# A nanobody against a Mut7-C protein, side chain by side chain

A lone tryptophan sits on a strand of our target, a ubiquitin Mut7-C domain-containing protein from Pseudomonadota. It shares the binding site with a phenylalanine, several smaller hydrophobic residues, and a positively charged lysine and arginine.

Target sequence: MKITFKLFAGLSEFLPAGAVRNAITLEVPESCSLNDLIDQHRIPRDQVHLVLINGTSRQESERDDPILNGGDAVAMWPPVAGG

Starting nanobody: EVQLVESGGGLVQPGGSLRLSCAASGFTDGISNDSWVRQAPGKGLEWVATIISDGSDIDYVDSVKGRFTISRDNAKKSLYLQMNSLRAEDTAVYYCARDDFSGPEPEYRGQGTLVTVSS

Backbone model:
């Protein structure tokens, strides 16, 4: 299935070649989870604070669940700089 | 129609200051990710600073922390970047960008304003 993956702020450095601005279209398995996307792009999980699917925030407890569908837009932000 | 228009660029000496402005129009009210990105001559785009429109998050690339300040004025629908202690490495075209979280479209980005830091 195809999804749009968006990374914001300093996370945008983890986007692969072929990204357009802050976004890339990815072909992923139907079982792909949010944590799978994070790990595949080598993003440390503790650097992902907020995750949205189609503009709706998703809890960290949902990140291993198969909640993605074809055409979804997934957006991720880092934590506020604390420390 | 959605538009972002940058201004405030120019020629400045090292150690100097500039304030960039970004006027946004055609966007619906709501939460957005607003940012400044820059492109130095012959290089790719570099993210510089981000602010969530409700004021919840502000972040900067390490190379500008302590020197640059991002802000917005919601009444004027304007985004700002205050740049202090400018260095030659800050020379770039600076773009403002906005993502309204509404779908798969990449962030909107203006046409840019040139900042040149040179003696």
């Amino acid at each position: 299935m195809k999804i749009t993956f968006k990374l914001f702020a300093g996370l945008s450095e983890f986007l692969p070649a072929g990204a357009v601005r802050n976004a890339i279209t990815l072909e992923v398995p139907e079982s792909c989870s949010l944590n799978d996307l994070i790990d595949q792009h080598r993003i440390p999980r503790d650097q992902v604070h907020l995750v949205l699917i189609n503009g709706t925030s998703r809890q960290e407890s949902e990140r291993d669940d198969p909640i993605l569908n074809g055409g979804d837009a997934v957006a991720m932000w880092p934590p506020v700089a604390g420390g | 129609e959605v538009q972002l228009v940058e201004s405030g660029g120019g020629l400045v000496q090292p150690g100097g200051s500039l304030r960039l402005s970004c006027a946004a129009s055609g966007f619906t009210d709501g939460i957005s990710n607003d940012s400044w990105v820059r492109q130095a001559p012959g290089k790719g785009l570099e993210w510089v600073a981000t602010i969530i429109s409700d004021g919840s998050d502000i972040d900067y690339v390490d190379s500008v922390k302590g020197r640059f300040t991002i802000s917005r004025d919601n009444a004027k629908k304007s985004l700002y970047l205050q740049m202090n202690s400018l260095r030659a490495e800050d020379t770039a075209v600076y773009y403002c960008a906005r993502d309204d979280f509404s779908g798969p479209e990449p962030e909107y980005r203006g046409q840019g304003t040139l900042v040149t830091v040179s003696s």

Numbering runs sequentially along each chain, without an antibody numbering scheme. All structures and binding changes here come from computation, not measurement. Each variant is built on the running best and compared with it.

## CDR2 and the target's tryptophan

Problem: In the binder's second binding loop, CDR2, D57 rests against target V80. What does D57F do to binding?

Solution: It strengthens predicted binding and gives a new running best. F57 keeps V80 and also reaches target A9, W77 and P78. An aromatic ring probably suits this nonpolar patch better than a charged aspartate, which is costly to shield from water.

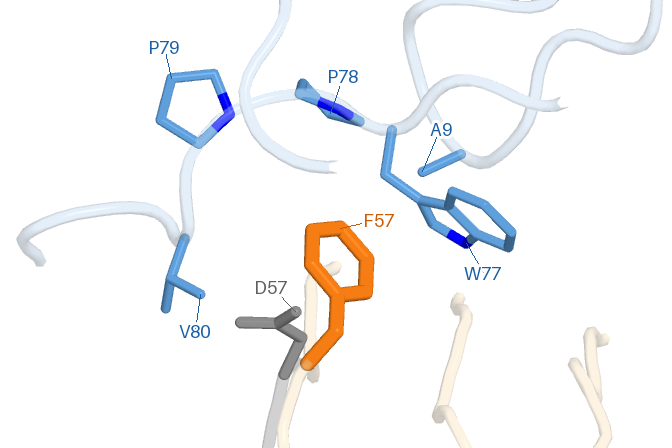
D57F with target A9, W77, P78, P79 and V80, showing the old side chain in gray, the new in orange and target residues in blue. In every panel, a dashed line is a polar contact in that particular model; the description keeps to bonds found in a majority of the models.

## CDR3 and its neighbors

Problem: Binder G103, in CDR3, makes a backbone hydrogen bond to target K6. True or false: G103E strengthens binding.

Solution: False; predicted binding is essentially unchanged, so glycine stays. The hydrogen bond persists, but the glutamate forms no salt bridge with the lysine, which may be why it adds nothing.

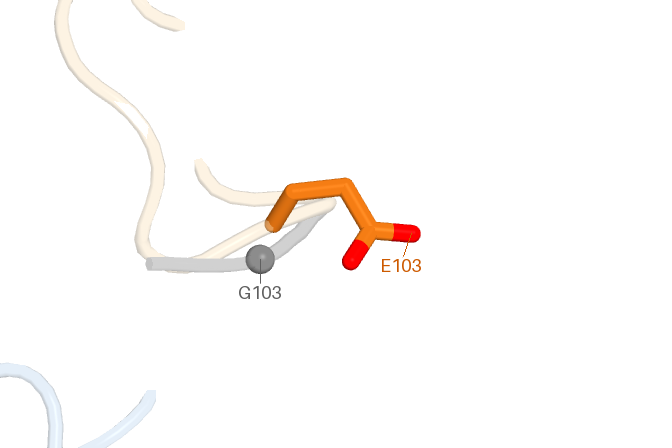
G103E, with no target residue near enough to draw.

Problem: Binder P106, also in CDR3, nestles against target V20, R21 and A23. If you try P106F, what outcome do you anticipate?

Solution: A steep predicted decline. The variant has no reliable placement on the target, so its contacts are unknown. Phenylalanine may be a poor substitute for proline's compact, rigid ring.

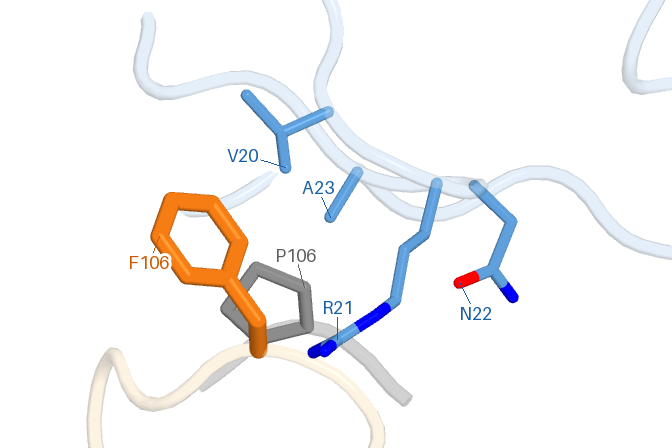
P106F with target V20, R21, N22 and A23.

Problem: Assess whether P106G, removing that same ring from beside target V20, R21 and A23, damages binding.

Solution: It does; modelled binding suffers badly. Glycine only grazes those residues. Binder D99 also loses its hydrogen bond to target N22, and binder P104 loses touch with target T4. With both larger and smaller residues faring poorly, proline plausibly supplies a close fit and holds the loop in shape.

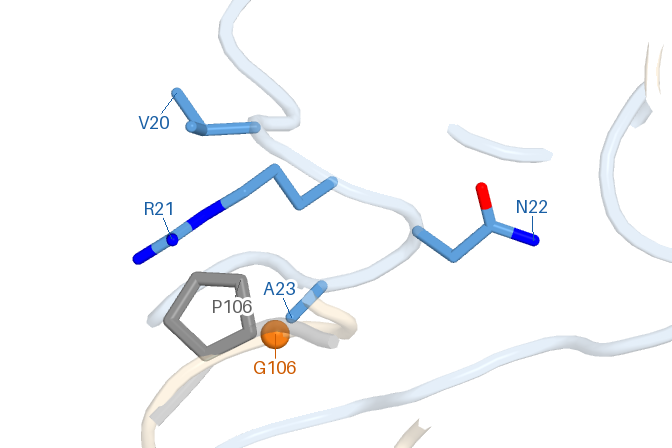
P106G beside target V20 through A23.

Problem: Binder T50, in CDR2, touches target A9, while P106 meets target V20, R21 and A23. Is T50R with P106G likely to be harmful?

Solution: Yes, it is predicted to be very harmful, and no dependable complex emerges. P106G does severe damage alone, so we cannot judge the arginine.

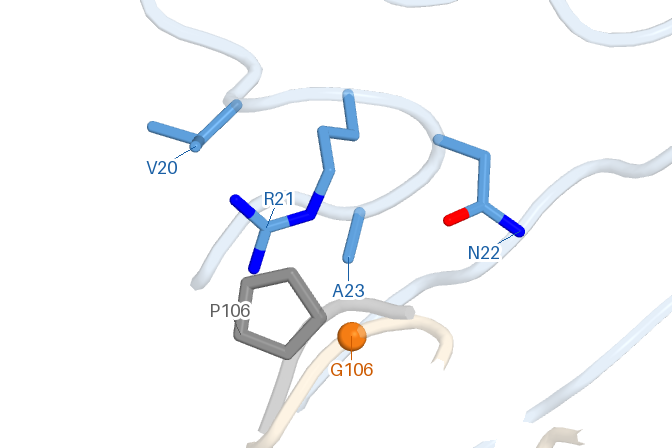
P106G from this pair, with target V20 through A23.

Problem: Binder E107, in CDR3, lies against target R21 and N22 and makes backbone hydrogen bonds to both. What does E107D do to binding?

Solution: Nothing notable; computed binding holds steady, and E107 stays. The shorter acid keeps both hydrogen bonds and trades packing against R21 for a salt bridge with it, apparently an even exchange.

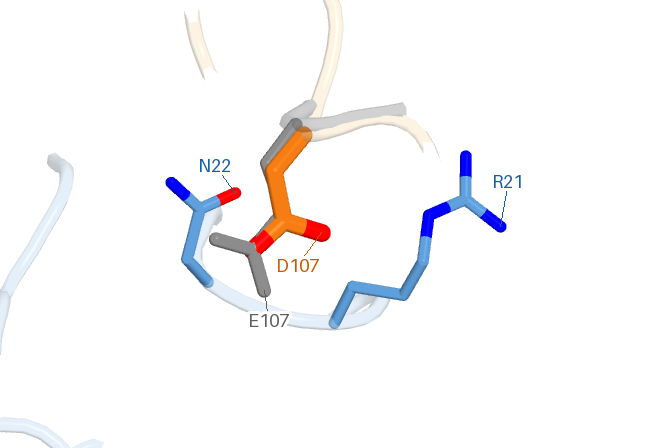
E107D with target R21 and N22.

Problem: Binder D59, in CDR2, just brushes target A81, and P106 sits on target V20, R21 and A23. True or false: D59I with P106T strengthens binding.

Solution: False; predicted binding gets much weaker, and the binder's position is uncertain. Losing the proline is a reasonable suspect, although neither replacement is tested alone.

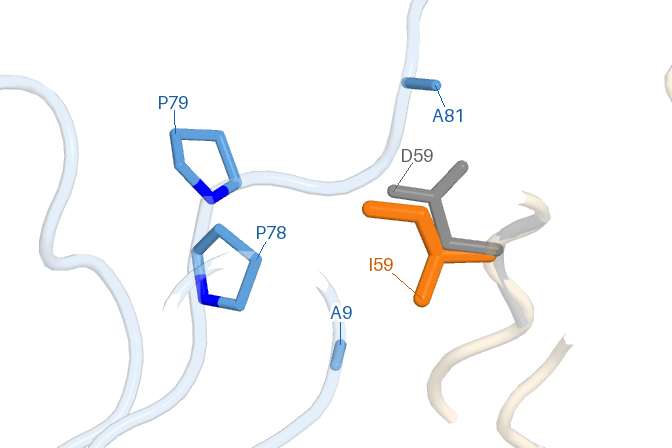
D59I, laid onto the earlier design's pose, with target A9, P78, P79 and A81.

Problem: Between them, binder P106 and E107 cover target V20 through A23. If you try P106Y with E107D, what do you expect?

Solution: A large computed decline, with no trustworthy structure to inspect. Because E107D alone is neutral, exchanging proline for tyrosine is the likelier cause.

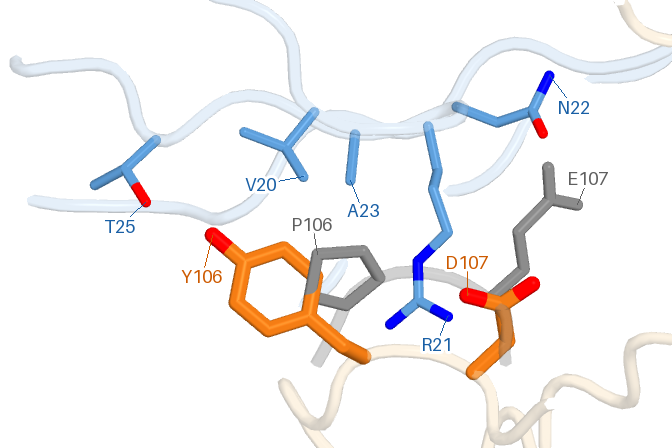
P106Y and E107D with target V20 through A23 and T25.

## The face around target F8 and W77

Problem: Binder T50 touches target A9, and F57 spans target A9, W77, P78 and V80. Assess whether T50S with F57I damages binding.

Solution: It does; predicted binding suffers greatly. S50 still meets A9, but I57 holds only W77 and V80. Isoleucine seems to lack the ring's reach across the patch, though serine may share the blame.

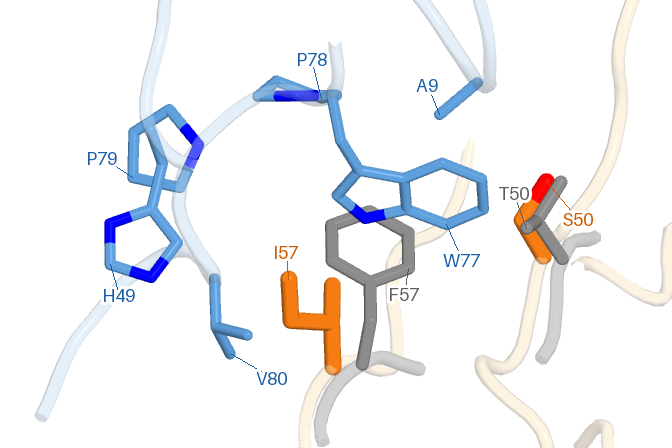
T50S and F57I with target A9, H49 and W77 through V80.

Problem: Binder N33, in CDR1, leans on target F8 and W77 and hydrogen-bonds to the tryptophan, which binder F57 also touches. Is N33L with F57Y likely to be harmful?

Solution: Yes, the predicted harm is severe, and the binder cannot be placed with confidence. Leucine's side chain cannot hydrogen-bond, and tyrosine brings a hydroxyl to a nonpolar patch. Either could be responsible.

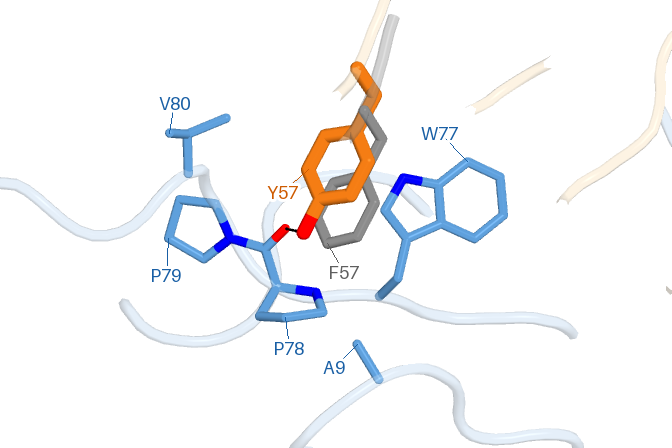
F57Y from this pair, with target A9 and W77 through V80.

Problem: In the running best, CDR3's F101 contacts target F8, L52 and W77, while G103 has its backbone bond to target K6. What does F101L with G103T do to binding?

Solution: It strengthens modelled binding, and both replacements join D57F in the running best. L101 keeps the same hydrophobic partners and adds a backbone-to-backbone hydrogen bond with target G55, while T103 retains the bond to K6. Binder D99 now packs against K6, though binder T50 eases off target A9 and P106 off target R21. The loop may be settling into a better fit, but neither replacement can take sole credit.

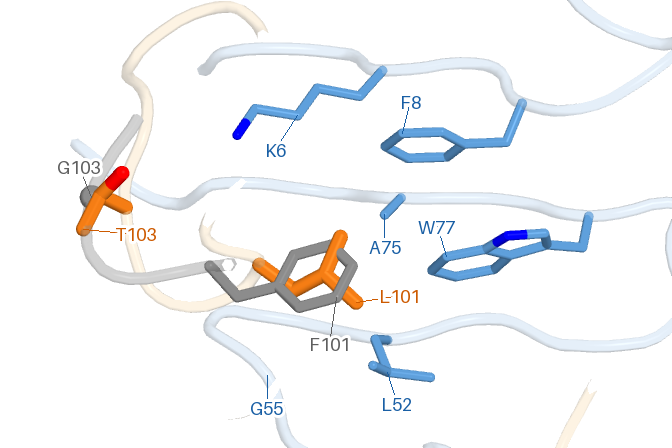
F101L and G103T with target K6, F8, L52, G55, A75 and W77.

## Around target K6 and R21

Problem: Binder E107 still packs against target R21 and N22, with backbone hydrogen bonds to both. True or false: E107P strengthens binding.

Solution: False; computed binding gets far weaker, leaving no credible pose. Proline removes both the negative charge and the backbone NH, and it restricts the chain's shape, any of which could disrupt this contact.

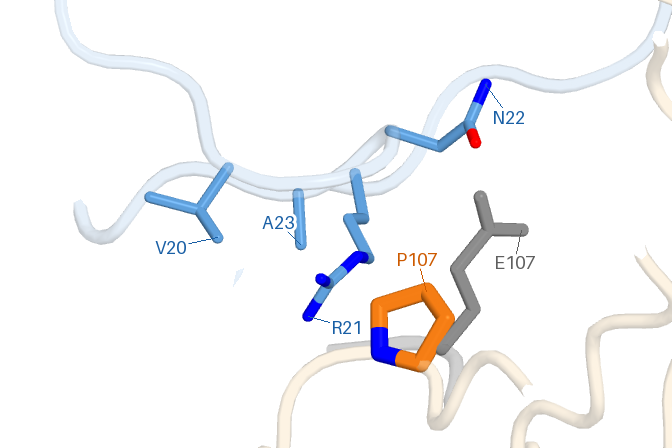
E107P with target V20 through A23.

Problem: Binder D100, in CDR3, only skims target K6. If you try D100E, what outcome do you anticipate?

Solution: Essentially no predicted change, so D100 stays. The longer acid also hardly reaches K6, which probably explains the indifference. A new contact between binder I31 and target G55 brings no evident benefit.

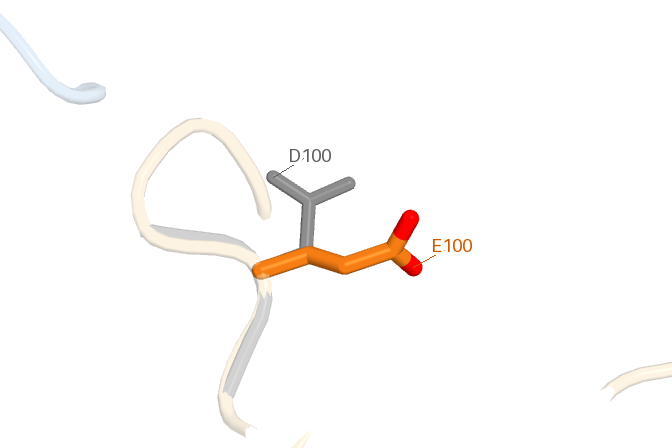
D100E, with no target residue within drawing range.

Problem: Binder P104, in CDR3, rests on target T4. Assess whether P104V damages binding.

Solution: It doesn't; modelled binding is stable, and the running best keeps P104. Valine touches both T4 and target A73, suggesting that another compact nonpolar residue can do this proline's job.

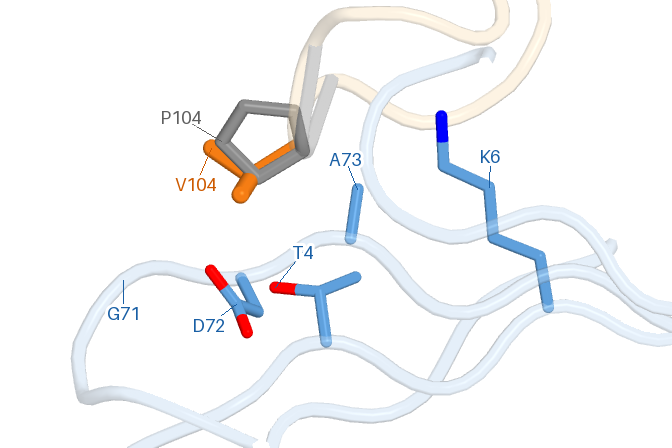
P104V with target T4, K6, G71, D72 and A73.

Problem: Binder I52, in CDR2, presses on target W77, while E107 engages target R21 and N22. Is I52M with E107H likely to be harmful?

Solution: Yes, the expected loss is large. M52 still meets W77, whereas H107 touches R21 but loses the backbone bonds to R21 and N22. That points toward the histidine without clearing the methionine.

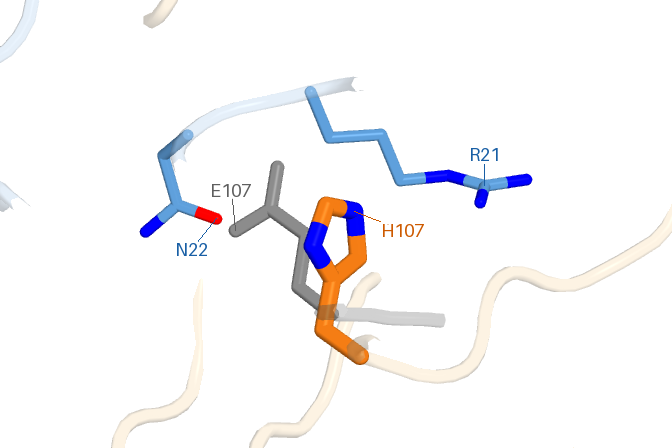
E107H from this pair, with target R21 and N22.

Problem: Binder T50 now only grazes target A9 and W77. In CDR3, D99 lies against target K6 and F8, with a salt bridge to K6 and a hydrogen bond to N22. What does T50L with D99L do to binding?

Solution: It sharply weakens predicted binding, and the resulting pose is unreliable. Leucine can make neither of D99's polar interactions, a plausible cause, although T50L may contribute.

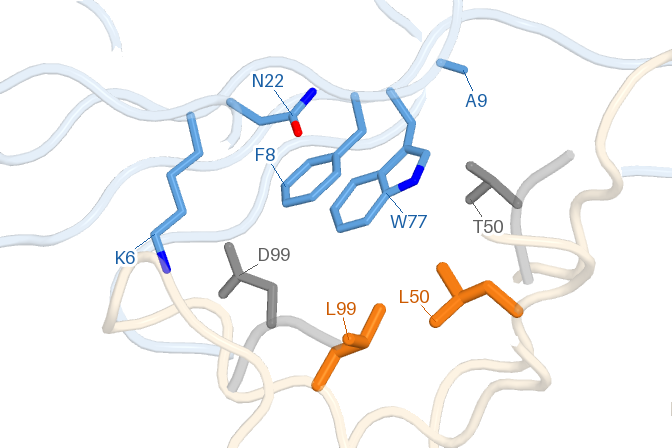
T50L and D99L with target K6, F8, A9, N22 and W77.

Problem: Binder P106 now sits on target V20 and A23, and E107 on target R21 and N22. True or false: P106V with E107W strengthens binding.

Solution: False; computed binding falls steeply, with no convincing arrangement of the complex. Losing the proline's rigidity and replacing an acid with a bulky ring may both matter.

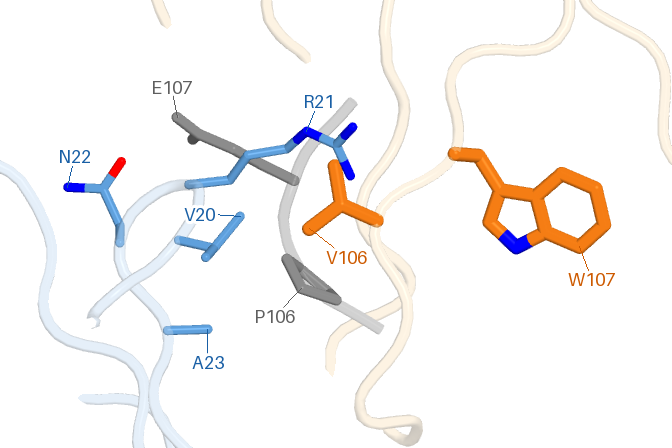
P106V and E107W with target V20 through A23.

## The whole interface

The best design carries D57F, F101L and G103T. It is predicted to bind far better than the start, with moderate confidence in its modelled interface.

Final sequence: EVQLVESGGGLVQPGGSLRLSCAASGFTDGISNDSWVRQAPGKGLEWVATIISDGSFIDYVDSVKGRFTISRDNAKKSLYLQMNSLRAEDTAVYYCARDDLSTPEPEYRGQGTLVTVSS

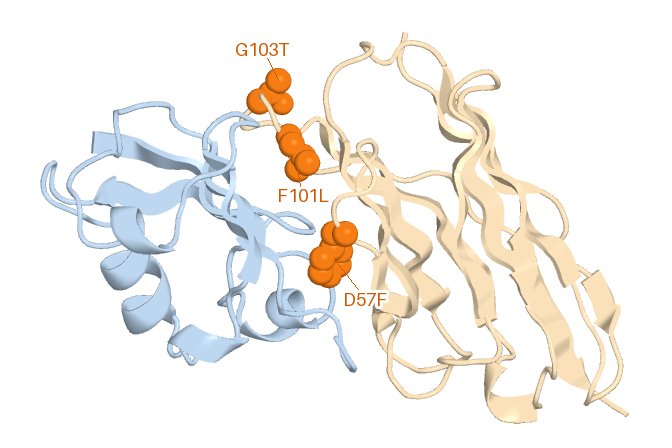
The final complex, with the target pale blue, the binder pale orange, and D57F, F101L and G103T as orange spheres.

The predictions favor a binder that surrounds target W77 and its nonpolar neighbors. That means phenylalanine at binder position 57, supported by I52, the hydrogen-bonding N33, and L101 introduced together with T103. Framework W47, never varied, covers target A9 and G10.

Along CDR3, they favor an acid at 99 facing target K6, backbone hydrogen bonds from 103 and 105 to that lysine, proline at 106, and glutamate or aspartate at 107 beside target R21 and N22. Binder positions 100, 103 and 104 tolerate the replacements tried.

The clearest thing to avoid is replacing binder P106, since every variant that does so has much weaker predicted binding. Proline at 107 is also disfavored. On the less certain evidence of paired replacements, so are aromatic residues at 107, isoleucine or tyrosine at 57, and leucine in place of the polar N33 or D99.